User: What is the target, and where does the antibody sit on it?

Advisor: The target is Gp172, or possibly one domain of it. The site is an acidic loop and the neighbouring strands, which mix hydrophobic and acidic side chains.

User: Here is the target sequence: MEENQIKLLLMNQRSEYLIGKVTELDEEPSILIEKCYEVTGEDTMIPFPKYSSQRDVFLTSENILSILDPTPKLLEIYNKL

And here is the starting antibody Fv: VH: QVQLQESGPGLVKPSETLSLTCTVSGFSNSHSFLHWVRQAPGKGLEWLGVIWVSIYEYYNTPFTSRLTISVDTSKNQFSLKLSSVTAADTAVYYCARYPKREGSHWGQGTLVTVSS VL: EIVLTQSPDFQSVTPKEKVTITCRASQSVGTYLHWYQQKPDQSPKLLIKHASELLSGIPSRFSGSGSGTDFTLTINSLEAEDAATYYCQQVFQFPRTFGQGTKLEIK

How should I read the comparisons?

Advisor: All structures and outcomes are model predictions, so experiments might show different effects on binding. Each mutant is built on and compared with the incumbent, the best design so far. Numbering is sequential along each chain, not by an antibody scheme.

User: What happens with heavy-chain tryptophan 52 to arginine, plus light-chain valine 91 to lysine and arginine 96 to leucine?

Advisor: The mutant ranks lower. In the incumbent, heavy-chain Trp52 rests against target Leu25, while light-chain Arg96 makes a salt bridge to target Glu27 and hydrogen bonds to the Glu28 backbone. Leucine can form neither bond, a plausible cost, but the mutant has no reliable pose to inspect.

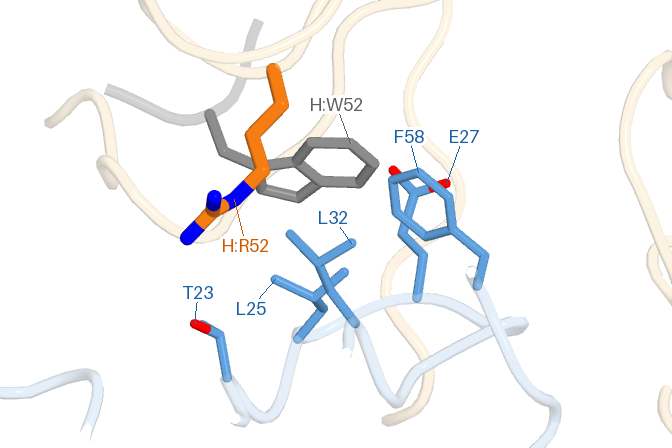
Heavy-chain tryptophan 52 to arginine, with the old side chain gray, the new one orange, and target residues including Leu25 and Phe58 blue. In every panel, a dashed line is a polar contact in that particular model; some don't hold up in repeat predictions, and the text doesn't count them.

User: And heavy-chain tyrosine 56 to methionine with light-chain phenylalanine 92 to aspartate?

Advisor: This pair also ranks lower, and its placement is uncertain. The original rings touch target Phe58 and Thr60, respectively. Both are removed, and aspartate may be repelled by the acidic site.

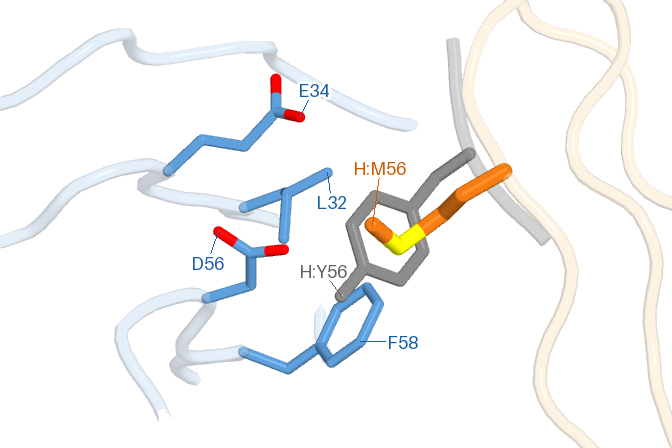
Heavy-chain tyrosine 56 to methionine, near target Leu32 and Phe58.

User: How about heavy-chain isoleucine 55 to arginine and lysine 100 to glycine?

Advisor: It ranks lower. Heavy-chain Ile55 only grazes the target, but Lys100 lies against target Asp26 and Glu27 and pairs backbones with Asp26. Glycine removes a complementary charge and may loosen the loop, though no dependable pose confirms this.

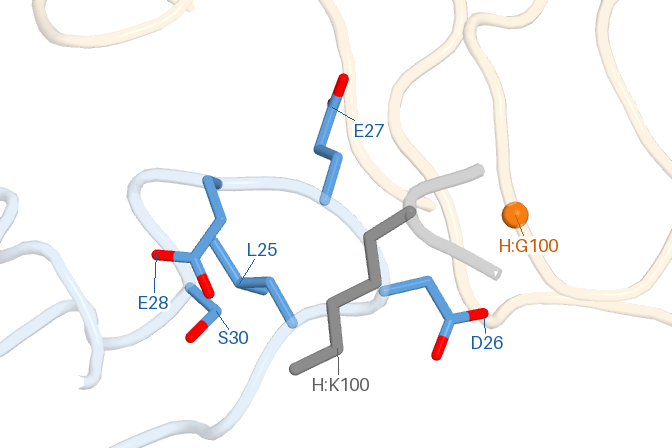
Heavy-chain lysine 100 to glycine, laid onto the incumbent's pose near target Asp26 and Glu27.

User: What of light-chain valine 91 to leucine, phenylalanine 92 to methionine and arginine 96 to alanine?

Advisor: The trio ranks lower and cannot be placed with confidence. Alanine cannot replace the salt bridge from light-chain Arg96 to target Glu27, although the other substitutions may contribute.

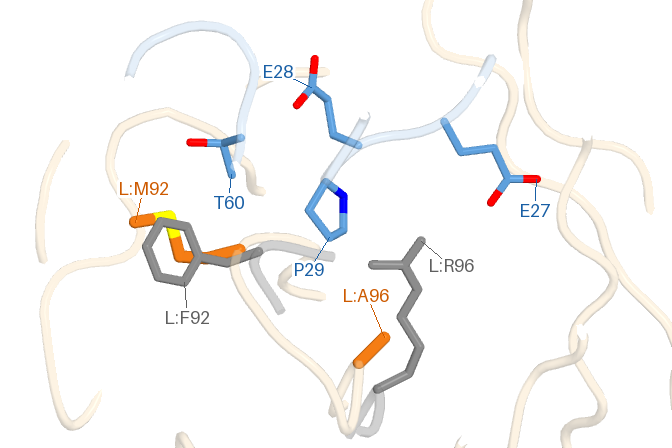
Light-chain phenylalanine 92 to methionine and arginine 96 to alanine, with target Glu27, Glu28 and Thr60.

User: And light-chain tyrosine 32 to alanine with valine 91 to tyrosine?

Advisor: The rank is about the same, so the incumbent stays. Light-chain position 32 loses its packing with target Glu28 and Glu62, and light-chain Phe92 leaves target Thr60. In apparent compensation, light-chain Tyr91 covers Glu28 and light-chain Thr31 hydrogen bonds to Glu62.

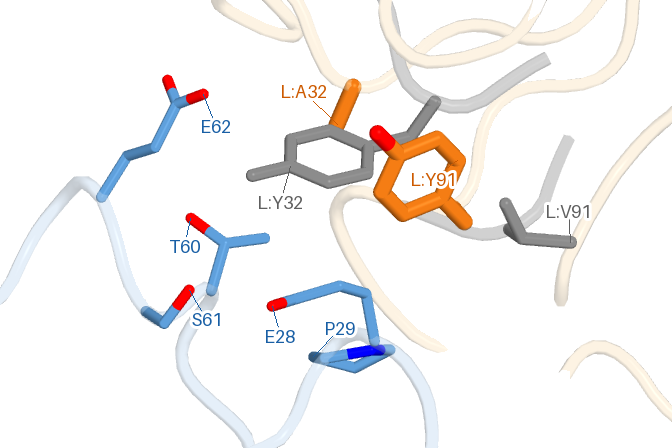
Light-chain tyrosine 32 to alanine and valine 91 to tyrosine, with target Glu28, Thr60 and Glu62.

User: What about heavy-chain phenylalanine 33 to arginine and tryptophan 52 to tyrosine, with light-chain phenylalanine 92 to leucine?

Advisor: That mutant ranks lower. The three original rings meet target Glu27, Leu25 and Thr60, respectively. Arginine might seem suited to a glutamate, but it sacrifices a flat packing surface. Without a trustworthy pose, the cause stays open.

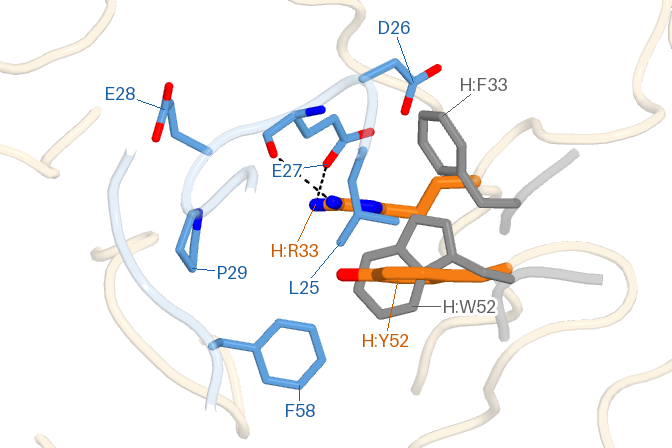
Heavy-chain phenylalanine 33 to arginine and tryptophan 52 to tyrosine, with target Leu25, Glu27 and Phe58.

User: How do heavy-chain isoleucine 55 to histidine and lysine 100 to histidine fare?

Advisor: They rank roughly level with the incumbent and are not kept. Heavy-chain His55 finds no lasting contact, while His100 retains the packing and backbone hydrogen bond with target Asp26. That suggests lysine's charge is not essential here.

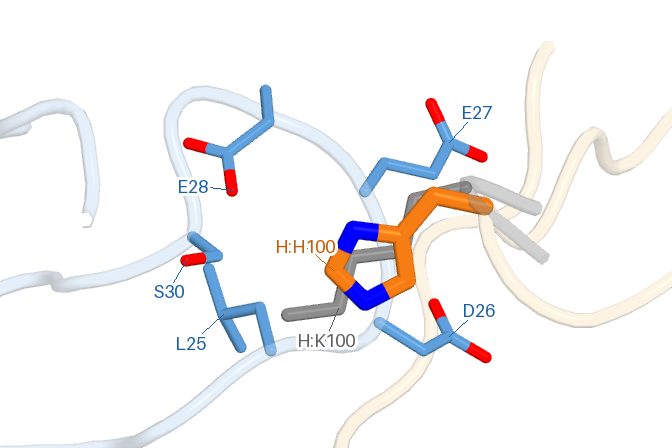
Heavy-chain lysine 100 to histidine, near target Asp26 and Glu27.

User: And heavy-chain tyrosine 98 to leucine, with light-chain valine 91 to serine and phenylalanine 92 to leucine?

Advisor: This set ranks lower. Heavy-chain Tyr98 and light-chain Val91 skim the acidic loop, and light-chain Phe92 meets target Thr60. Shrinking all three may leave gaps, but the new pose is too uncertain to tell.

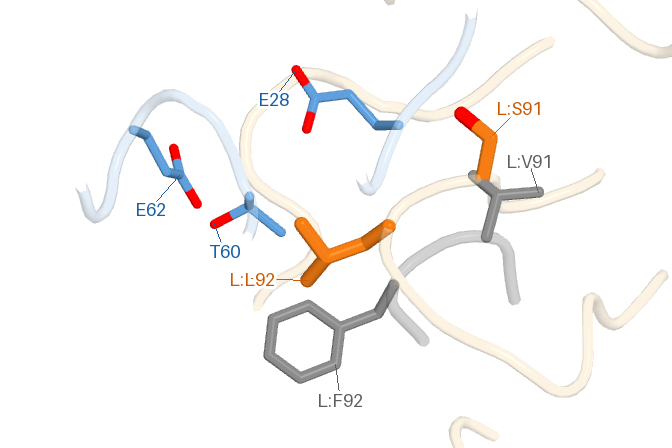
Light-chain phenylalanine 92 to leucine and valine 91 to serine, with target Glu28, Thr60 and Glu62.

User: What about heavy-chain tryptophan 52 to tyrosine and arginine 101 to lysine, with light-chain phenylalanine 92 to leucine?

Advisor: The mutant ranks higher and becomes the incumbent. Heavy-chain Tyr52 reaches target Leu32 and Phe58 as well as Leu25, so the smaller ring may fit this hydrophobic patch better. Heavy-chain position 101 has no stable contact either way, and light-chain Leu92 only brushes the target. The substitutions at 52 and 92 also appear in the lower-ranking mutant with heavy-chain Arg33, casting suspicion on that arginine, though Lys101 differs too.

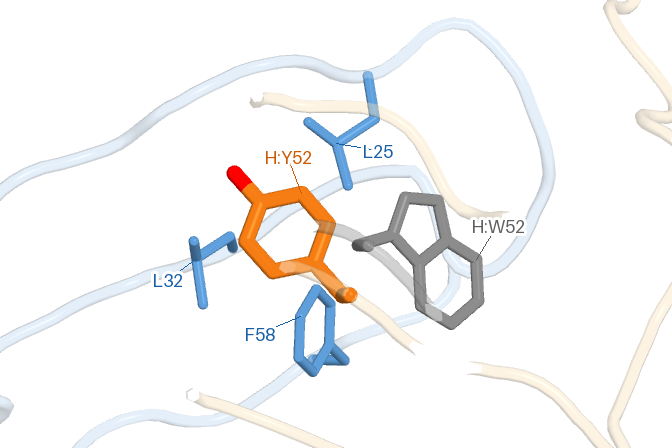
Heavy-chain tryptophan 52 to tyrosine, with the old binder laid onto the new pose by target Leu25, Leu32 and Phe58.

User: And heavy-chain proline 99 to methionine with light-chain leucine 92 to glycine?

Advisor: It ranks higher, and both substitutions carry forward. Neither position touches the target much, before or after. Elsewhere, heavy-chain Ser30, Phe33 and Ile55 gain contacts: a hydrogen bond to target Asp26, a backbone hydrogen bond to Glu27 and packing with Leu32, respectively. Target Asp26 loses a salt bridge with heavy-chain Arg97 and its backbone pairing with heavy-chain Lys100. Removing proline and adding glycine may let the loops settle differently.

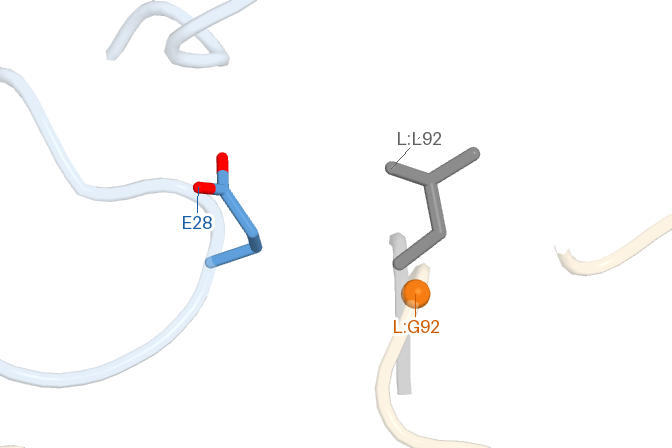
Light-chain leucine 92 to glycine, near target Glu28.

User: What follows from heavy-chain serine 30 to asparagine and light-chain phenylalanine 94 to leucine?

Advisor: The pair ranks far lower. Light-chain Leu94 still meets target Pro29, but heavy-chain Asn30 loses serine's hydrogen bond to target Asp26. Heavy-chain His31 and Phe33 also lose backbone hydrogen bonds, suggesting that the small serine helps seat this loop.

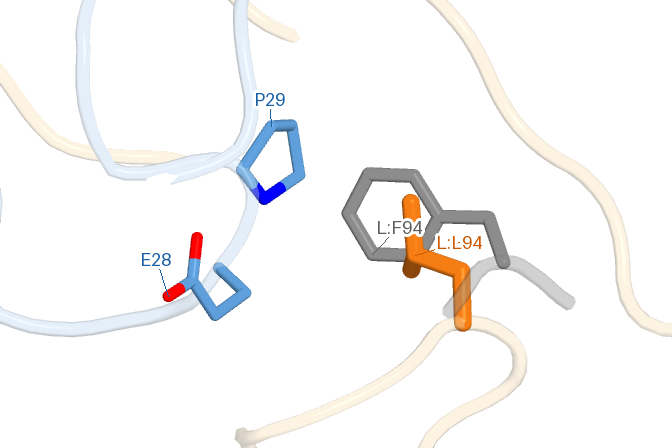
Light-chain phenylalanine 94 to leucine, with target Glu28 and Pro29.

User: How about heavy-chain histidine 31 to tyrosine, phenylalanine 33 to leucine and tyrosine 98 to lysine?

Advisor: This ranks far lower, and the pose shifts. Heavy-chain Phe33 spans target Leu25, Glu27, Pro29 and Phe58, whereas leucine holds none of them. Heavy-chain position 31 trades target Thr23, Leu25 and Asp26 for Glu34. Heavy-chain Lys98 scarcely reaches the acidic loop that tyrosine lies against, so shape may matter more than added charge.

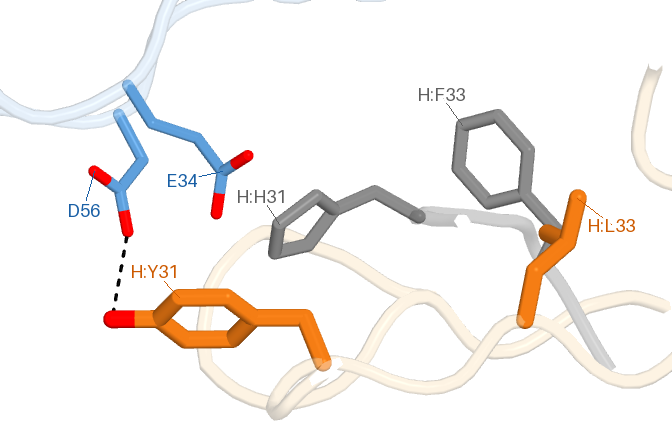
Heavy-chain histidine 31 to tyrosine and phenylalanine 33 to leucine, with the old binder laid onto the new pose by target Glu34 and Asp56.

User: And heavy-chain serine 30 to phenylalanine and lysine 100 to isoleucine, with light-chain valine 91 to isoleucine?

Advisor: Again the mutant ranks far lower. Heavy-chain positions 30, 31 and 100 all lose hydrogen bonds to target Asp26, although Ile100 still touches it. Light-chain position 91 remains peripheral. Both replacements of heavy-chain Ser30 thus accompany a loosened loop, though neither is tested alone.

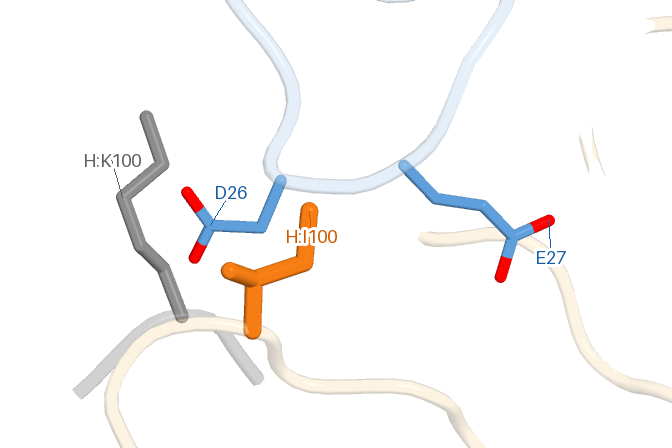
Heavy-chain lysine 100 to isoleucine, with target Asp26 and Glu27.

User: What about heavy-chain phenylalanine 33 to tryptophan and tyrosine 56 to tryptophan?

Advisor: It ranks lower. Both larger rings keep their packing partners, and heavy-chain Trp33 even adds a hydrogen bond to the backbone of target Pro29. The contacts do not explain this result.

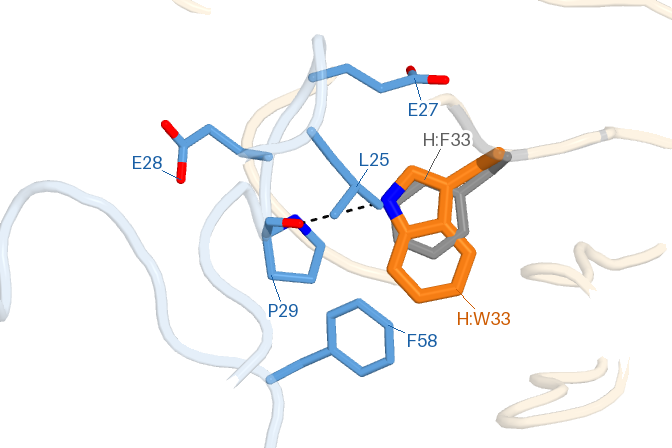
Heavy-chain phenylalanine 33 to tryptophan, among target Leu25, Glu27, Pro29 and Phe58.

User: And heavy-chain histidine 31 to glycine and methionine 99 to proline, with light-chain valine 91 to serine?

Advisor: That combination ranks far lower. Heavy-chain Gly31 gives up histidine's packing against target Thr23 and Leu25 and its backbone pairing with Asp26. The other two positions remain marginal contacts. With proline restored, heavy-chain Arg97 and Lys100 regain their earlier bonds to target Asp26, apparently without making up the loss.

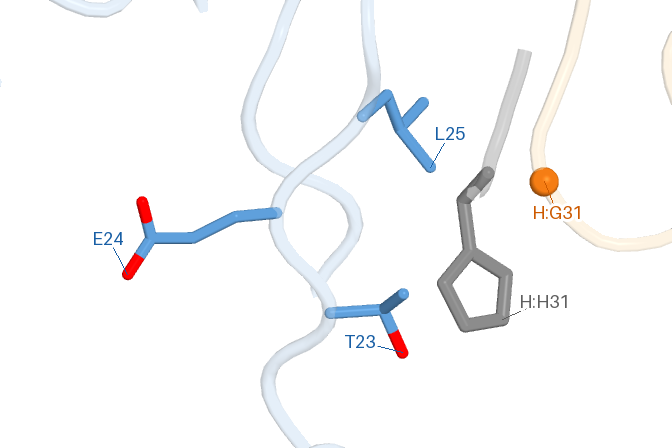
Heavy-chain histidine 31 to glycine, with target Thr23, Glu24 and Leu25.

User: What of heavy-chain histidine 31 to glycine, tyrosine 56 to histidine and tyrosine 98 to leucine?

Advisor: The mutant ranks far lower and adopts a different pose. Heavy-chain Gly31 disengages, His56 lacks tyrosine's contact with target Phe58, and heavy-chain position 98 moves from target Asp26 and Glu27 to Glu28. The original rings may together set the antibody's orientation.

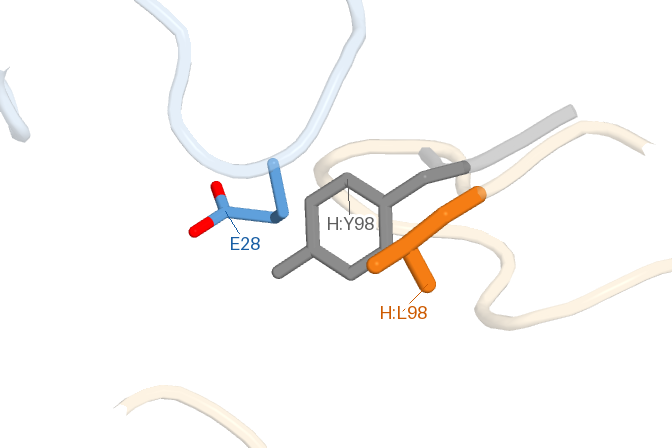
Heavy-chain tyrosine 98 to leucine, with the old binder laid onto the new pose by target Glu28.

User: How do heavy-chain isoleucine 55 to arginine and tyrosine 58 to phenylalanine fare?

Advisor: Together they rank higher and are kept. Heavy-chain Arg55 exchanges packing against target Leu32 for a salt bridge with target Asp56. Heavy-chain Phe58 meets the target's own Phe58, where tyrosine has no consistent contact. Heavy-chain Tyr52 loses that target ring, but heavy-chain Tyr56 gains packing with target Leu32 and hydrogen bonds to Glu34 and Asp56. The pair seems to suit this partly acidic, partly hydrophobic surface, though neither substitution is isolated. Arg55 also appears in the lower-ranking mutant with heavy-chain Gly100, so context appears to matter.

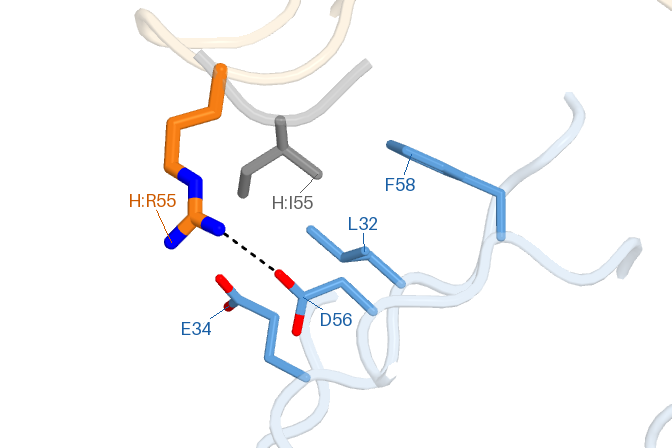
Heavy-chain isoleucine 55 to arginine, with target Leu32, Glu34, Asp56 and Phe58.

User: Which design is best overall?

Advisor: This incumbent, which ranks far higher than the start and has a confidently predicted interface. It carries heavy-chain Tyr52, Arg55, Phe58, Met99 and Lys101, plus light-chain Gly92.

Its sequence is: VH: QVQLQESGPGLVKPSETLSLTCTVSGFSNSHSFLHWVRQAPGKGLEWLGVIYVSRYEFYNTPFTSRLTISVDTSKNQFSLKLSSVTAADTAVYYCARYMKKEGSHWGQGTLVTVSS VL: EIVLTQSPDFQSVTPKEKVTITCRASQSVGTYLHWYQQKPDQSPKLLIKHASELLSGIPSRFSGSGSGTDFTLTINSLEAEDAATYYCQQVGQFPRTFGQGTKLEIK

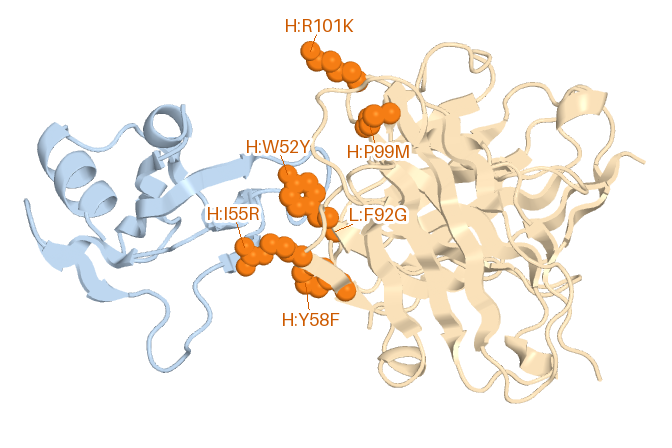
The final complex, with the target pale blue, the binder pale orange and side chains that differ from the start as orange spheres.

User: What does this target want from a binder?

Advisor: At the acidic loop, the predictions favor well-placed polar partners: heavy-chain Ser30 and the backbones of heavy-chain His31 and Lys100 for target Asp26, heavy-chain His35 and positively charged light-chain Arg96 for target Glu27, and light-chain Tyr32 for target Glu28. Heavy-chain Tyr98 adds a ring against that loop.

Over target Leu25, Pro29, Leu32 and Phe58, they favor single aromatic rings, at heavy-chain 31, 33, 52, 56 and 58 and light-chain 94. Heavy-chain Arg55 and Tyr56 supply charge and hydrogen bonding for the acidic strand residues.

With the caution that every mutant combines substitutions, the predictions argue against enlarging heavy-chain Ser30, putting glycine at heavy-chain 31 or 100, replacing heavy-chain Phe33, Tyr56 or Tyr98, or removing the charge of light-chain Arg96.